# Fitting a nanobody to a helix and its adjoining loop

How does a binder hold a surface where greasy and charged side chains lie side by side? This site on the Halobacterial output domain-containing protein combines a helix, where leucines sit among arginines, with a loop bearing both acidic and hydrophobic residues. A nanobody must cover the nonpolar parts without stripping water from charges and leaving them unpartnered.

Target sequence: MTGPEENYSAEAEASSRDPHDWGRAMALALTRLAEQLAPEDGEEMHASLVDRPLHLRIRDDAAGVTITVSTTAESAS

Starting nanobody: QLQLVESGGGLVQAGGSMRLSCAASRNIEVFSIGWHRQAPGKQRELVAKIGVEKTYYADSVKGRFTISRDNTKNTVYLQMNSLKVEDTAVYYCAASMLGVGGVYWGQGTQVTVSS

The two are predicted to dock like this:
């Protein structure tokens, strides 16, 4: 059964095009995504991403890159 | 490891205001940080929480308390206005982040609201 897909997405910017410098941006993007998925009281942010397929997109921009992480609304079965 | 130190507690008259601070030992940009309180004989309860983009308030404090963060100072604040005797408790700062099991706790600061 497939209802309308709801995509959850979050992004963060890195001021460097060198992947060695993307760690902070990756952590921010992942944390923001987890906040969207977690209950409002924030009990288990890391659990909201556990075993969930994620999509990563890297976009070139004027100062470096924008890193976007996203996931779809997912039925367990 | 993250260490948290609360400050700003003390004695205040009902109707008054107080600001609590939670100083962290490292950068807290990706942490979700909240204030919990425990009154004598009661269970610890979440009062307010601030993440990267979202905030939460317990119904009992909504409109009276404001949580905020200053990542450049590694500090989270709880502004408490229109204080009531029922707000009397030990207030604890707590932090968690993605990829870390469990929660880091501070030592607590006493807030006493007298009538």

Every gain, loss or lack of change described here is a computational estimate, as is every structure.

At the start, Glu29 in the binder's CDR1 loop forms a salt bridge with target Arg24, while binder Val30 rests on target Ala27 and Leu28. CDR2 meets the helix around target Arg32 and Glu35, and CDR3 reaches target Leu30, His46 and Leu49. Each step edits the current lead, the best design so far, and is judged against it.

## CDR2 and CDR3

Q: What happens with V52D/V100Q, which makes valines in CDR2 and CDR3 polar?

A: Predicted binding is greatly reduced, and the starting design stays. Binder Val52 lies against target Leu28, Thr31 and Arg32, with its backbone hydrogen-bonded to Glu35, whereas binder Val100 only grazes target His46. The variant cannot be placed reliably. Burying an aspartate is a plausible cost, but this step cannot separate the edits.

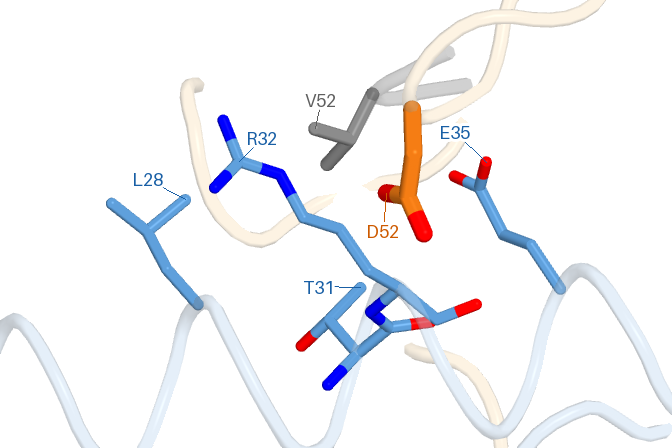
V52D overlaid on the earlier pose near target Leu28, Thr31, Arg32 and Glu35, with the old side chain gray, the new one orange and target residues blue. Dashes in these pictures mark polar contacts in a single prediction; the text follows the consensus of the predictions, so the two can differ.

Q: How does E53D/G101L fare, shortening a CDR2 acid and enlarging a CDR3 glycine?

A: The pair is predicted to be about neutral and is not kept. Binder Asp53 preserves glutamate's salt bridge to target Arg32 and backbone hydrogen bond to Glu35, though it sits near the latter's negative charge. Binder Gly101 brushes target His46, while Leu101 finds no lasting contact, and the pose shifts.

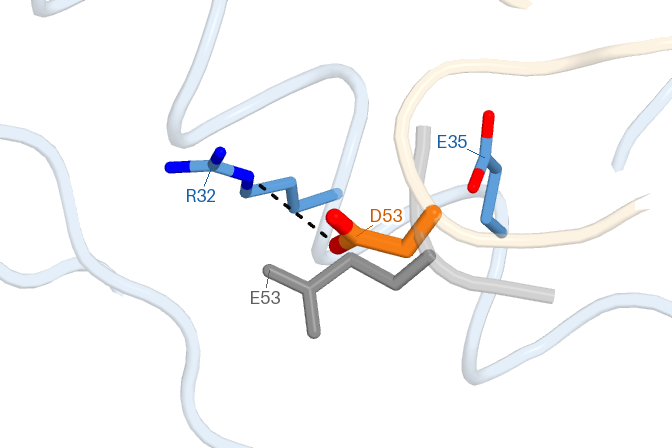
E53D beside target Arg32 and Glu35.

Q: What about L98M/V100H, both in CDR3?

A: The modelled interaction gets much weaker, so both edits are dropped. Binder Leu98 nestles against target Leu30, His46 and Leu49, but the variant has no dependable binding geometry. Flexible methionine may fit that patch less well, or histidine may be awkward near target His46.

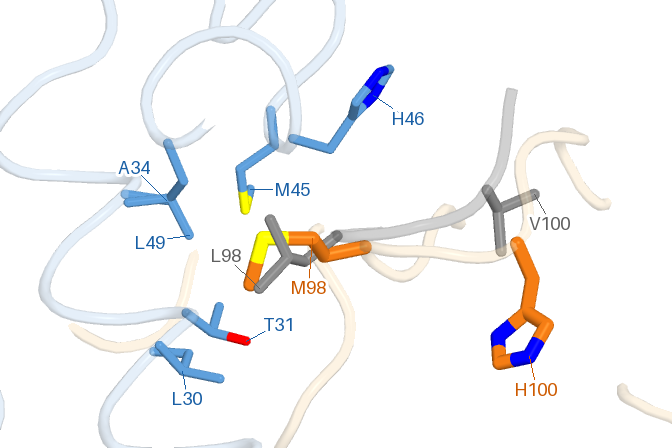
L98M/V100H with target Leu30, Thr31, Ala34, Met45, His46 and Leu49.

Q: What does E53D do alone?

A: Predicted binding is improved, and this becomes the current lead. Binder Asp53 retains the salt bridge to target Arg32 and the backbone bond to Glu35, again with like charges close together. Binder Lys54 now also leans on target Glu35, so the shorter acid may let the loop settle more snugly. By comparison, G101L appears to cancel this benefit in the paired step.

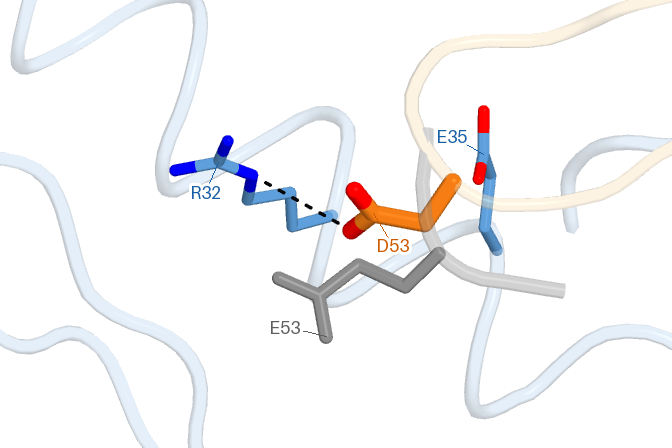
The single edit E53D with target Arg32 and Glu35.

## CDR2 along the target helix

Q: What follows from V52W, which swaps valine for a large aromatic ring system?

A: It is predicted to be strongly deleterious and is discarded. Valine fits against target Leu28, Thr31 and Arg32, whereas the tryptophan variant yields no trustworthy pose. The space probably cannot accommodate so much bulk.

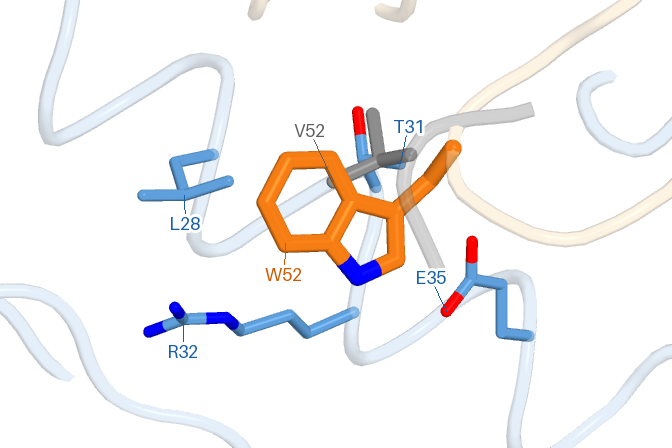
V52W with target Leu28, Thr31, Arg32 and Glu35.

Q: And V52P, with a side chain close to valine's size?

A: Predicted binding is reduced, so valine stays. Binder Pro52 still touches target Leu28, Thr31, Arg32 and Glu35, and binder Tyr56 gains contact with target Glu40. However, proline has no backbone NH, and the hydrogen bond to target Glu35 disappears, a loss that seems to outweigh the extra packing.

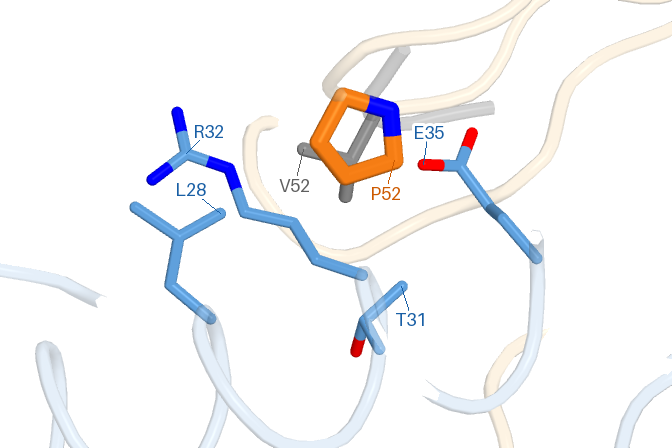
V52P with target Leu28, Thr31, Arg32 and Glu35.

Q: What is the effect of G51T, one position earlier?

A: The modelled interaction gets far weaker, and the edit is set aside. Binder Gly51 only skims target Glu35 and Met45, yet threonine leaves the complex without a reliable arrangement. Glycine may provide clearance or a backbone shape that a branched residue cannot.

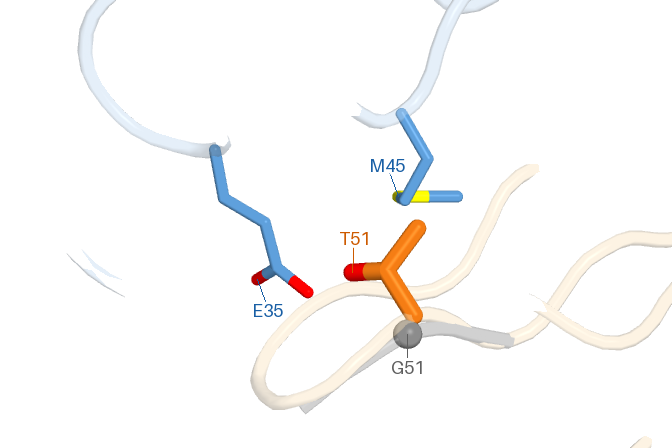
G51T overlaid on the earlier pose near target Glu35 and Met45.

Q: How does K54N fare, trading a long cation for a short amide?

A: Predicted binding is sharply reduced, and lysine remains. Binder Lys54 rests against target Glu35 and hydrogen-bonds to it through both backbone and side chain. The variant's placement is uncertain. Asparagine presumably lacks the reach and positive charge that suit this acidic end of the helix.

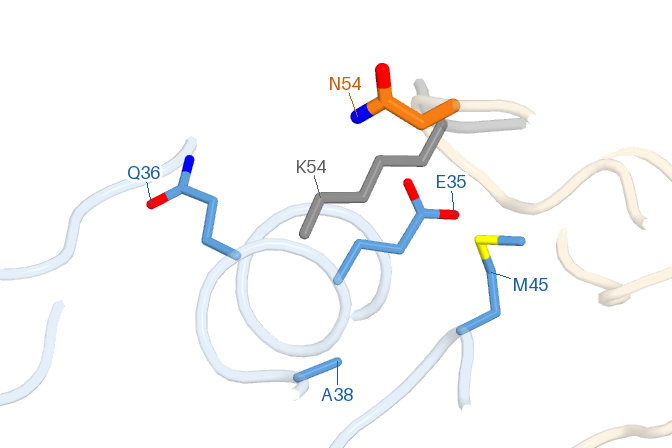
K54N overlaid on the earlier pose near target Glu35, Gln36, Ala38 and Met45.

Q: What does V52S, introducing a small hydroxyl side chain, do?

A: This edit is predicted to be highly deleterious and is not retained. No convincing pose replaces valine's fit against target Leu28, Thr31 and Arg32. Serine can still donate a backbone hydrogen bond, which suggests that the missing nonpolar surface matters.

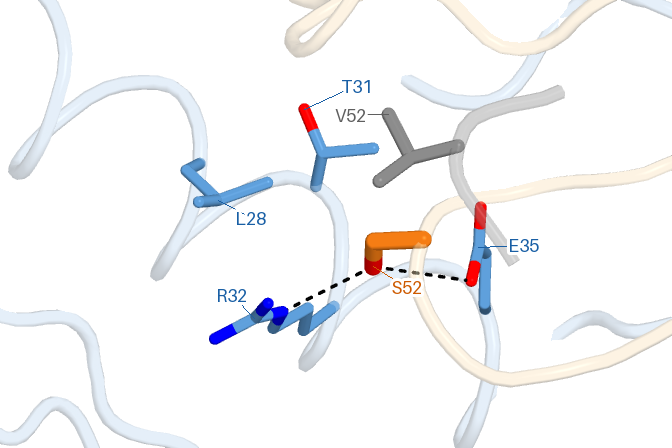
V52S with target Leu28, Thr31, Arg32 and Glu35.

Q: What happens when V52D is made by itself?

A: The modelled interaction gets much weaker, leaving the current lead in place. The variant has no well-defined position on the helix. Although target Arg32 is nearby, aspartate would bring charge against target Leu28 and close to Glu35, probably a poor exchange for valine's hydrophobic contact.

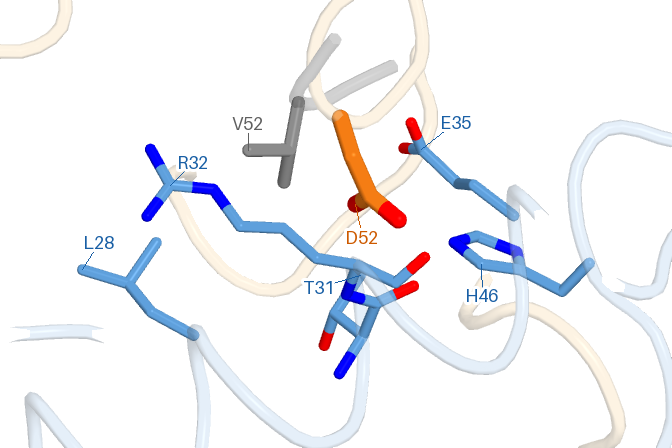
V52D overlaid on the earlier pose near target Leu28, Thr31, Arg32, Glu35 and His46.

## CDR1 and CDR2

Q: What comes of F31P in CDR1?

A: Predicted binding is greatly reduced, so phenylalanine stays. Neither residue makes lasting contact with the target, but the pose moves: binder Val30 loses target Ala27 and Leu28, and binder Leu98 loses target Leu49. Binder Phe31 may therefore support the loop shape that positions other residues.

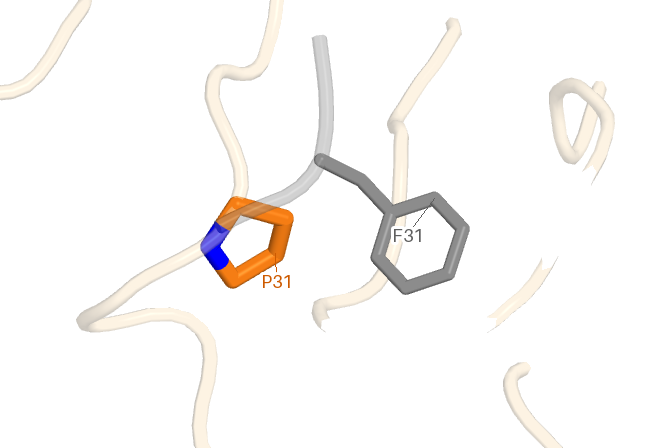
F31P, with no target residue near enough to be drawn.

Q: How about V52A, which trims the CDR2 valine to a methyl group?

A: The modelled interaction gets far weaker, and the edit is dropped. Alanine keeps the backbone bond to target Glu35 but gives up packing against Leu28, Thr31 and Arg32, and binder Lys54 no longer leans on target Glu35. The hydrogen bond alone appears insufficient.

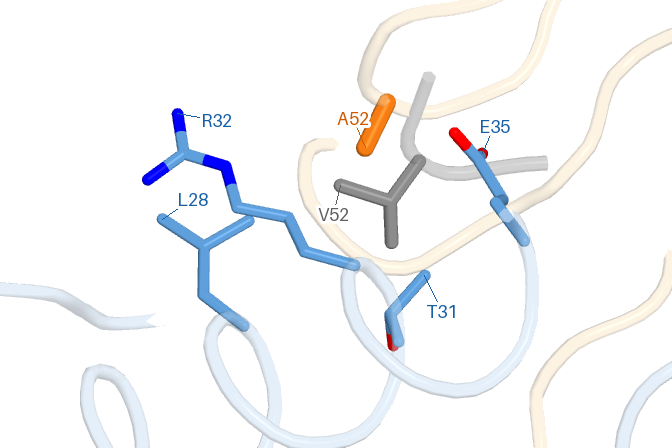
V52A with target Leu28, Thr31, Arg32 and Glu35.

Q: What does D53Y do, replacing the neighbouring acid with an aromatic ring?

A: It is predicted to be severely deleterious, and aspartate is retained. Tyrosine cannot reproduce the salt bridge to target Arg32, and no reliable complex emerges. Any relief from repulsion by target Glu35 is apparently outweighed by lost charge pairing or added bulk.

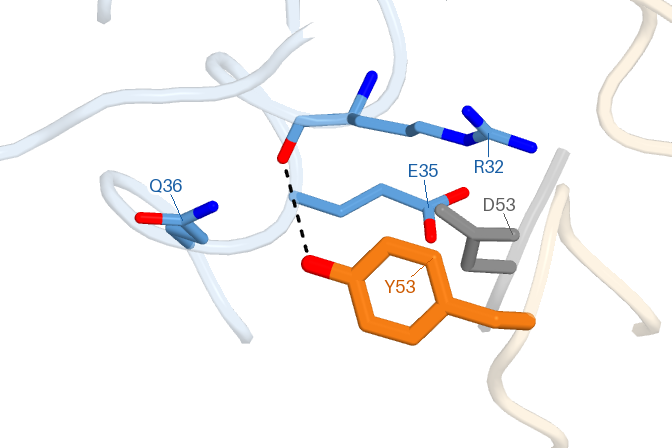
D53Y with target Arg32, Glu35 and Gln36.

Q: And Y56N, farther along CDR2?

A: Predicted binding is much reduced, so tyrosine stays. Binder Tyr56 makes only glancing contact with target Asp41, Gly42 and Met45, yet the asparagine variant cannot be placed with confidence. Such light contacts do not explain so large a loss.

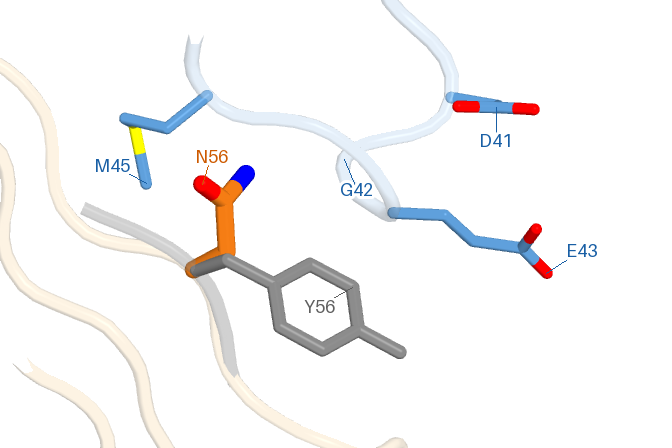
Y56N overlaid on the earlier pose near target Asp41, Gly42, Glu43 and Met45.

Q: What follows from S32F, which swaps a small CDR1 residue for an aromatic one?

A: The modelled interaction gets stronger, and S32F joins E53D in the current lead. Serine lies against target Met45 alone, while phenylalanine also reaches Thr31, Glu35 and His46. The ring plausibly fills space between the target's helix and loop. Elsewhere, binder Tyr56 gains packing against target Glu43, while the backbone of binder Lys54 loses its bond to target Glu35.

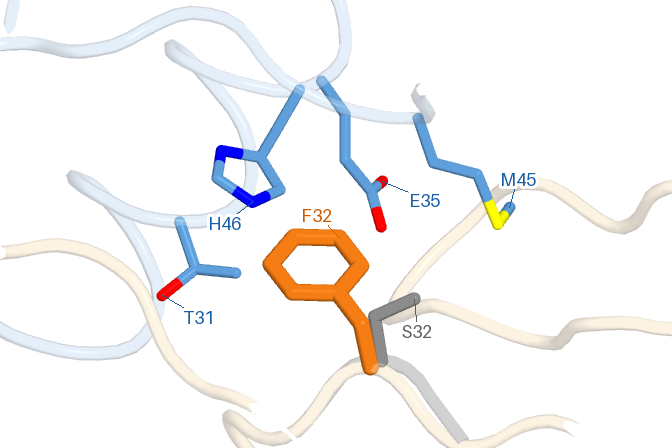
S32F with target Thr31, Glu35, Met45 and His46.

Q: How does V52P behave with binder Phe32 present?

A: Here predicted binding is greatly reduced, and valine again stays. Proline keeps contact with target Leu28, Thr31 and Arg32 but forfeits the bond to Glu35. Binder Lys54 regains its backbone bond to target Glu35 while losing its side-chain bond to that residue's backbone, and binder framework Leu46 parts from target Glu43. The penalty is larger than before, perhaps because the interface now has less room to adjust.

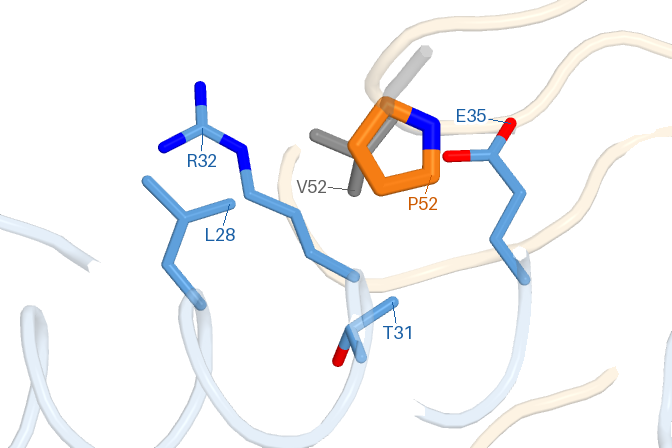
V52P beside target Leu28, Thr31, Arg32 and Glu35.

## The binder loops around target Thr31 and His46

Q: What happens with M97T/L98I, which puts beta-branched residues into CDR3?

A: The pair is predicted to be beneficial, and both edits enter the current lead. Binder Met97 has no lasting target contact, whereas Thr97 brushes target His46. Binder Ile98 keeps leucine's contacts with target Leu30 and His46 but exchanges Ala34 and Leu49 for Thr31. Branching may seat the loop better, though neither edit can be credited alone.

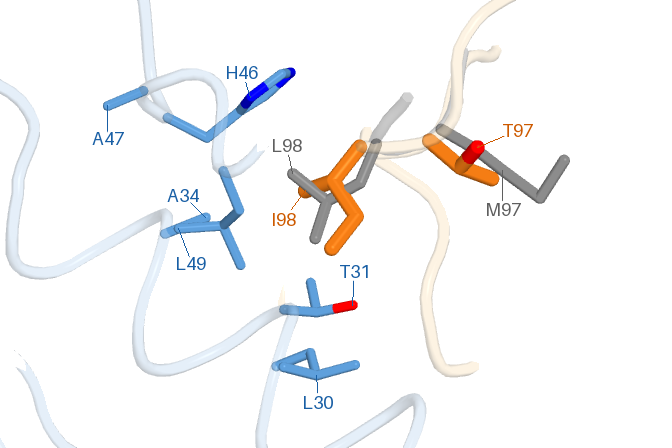
M97T/L98I with target Leu30, Thr31, Ala34, His46, Ala47 and Leu49.

Q: What about F32N/D53T, which puts neutral polar residues into CDR1 and CDR2?

A: The modelled interaction gets much weaker, and neither edit is kept. The binder loses both the ring that spans target Thr31, Glu35, Met45 and His46 and the charge that pairs with target Arg32. No dependable pose results, and either loss could be responsible.

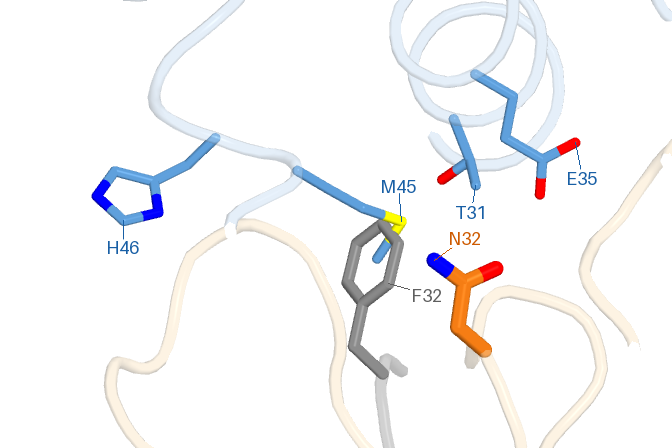
F32N with target Thr31, Glu35, Met45 and His46.

## The whole interface

The best design overall carries S32F/E53D/M97T/L98I. Its predicted binding is greatly improved over the start, and its interface is modelled with confidence.

Final nanobody: QLQLVESGGGLVQAGGSMRLSCAASRNIEVFFIGWHRQAPGKQRELVAKIGVDKTYYADSVKGRFTISRDNTKNTVYLQMNSLKVEDTAVYYCAASTIGVGGVYWGQGTQVTVSS

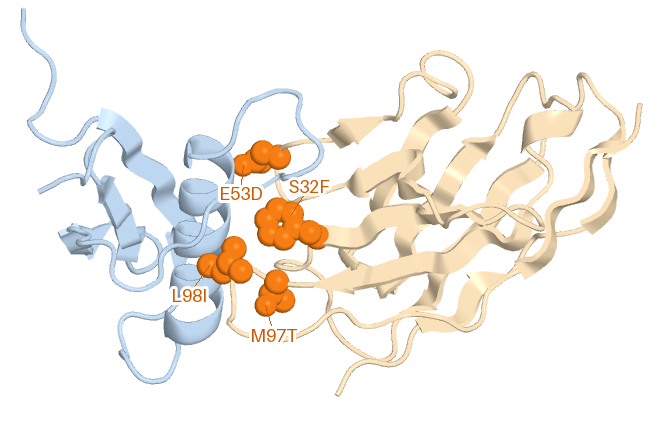
The final complex, with the target pale blue, the binder pale orange and side chains that differ from the start as orange spheres.

What, then, does this target want? The predictions favor nonpolar side chains matched to the available space: phenylalanine at binder position 32 between helix and loop, valine at 52 with its backbone free to bond to target Glu35, and isoleucine at 98, tested only together with threonine at 97. Around these, they favor a short acid at binder position 53 facing target Arg32, and lysine at 54 reaching the backbone of target Glu35 and Ala38. Binder Glu29 and Val30 hold the helix near target Arg24 and Leu28, although alternatives there are untested.

The predictions argue against making binder position 52 smaller, much bulkier, polar or proline, and against removing the charges at 53 and 54. They also favor preserving binder Phe31, Gly51 and Tyr56: a residue with little direct contact is not necessarily free to change.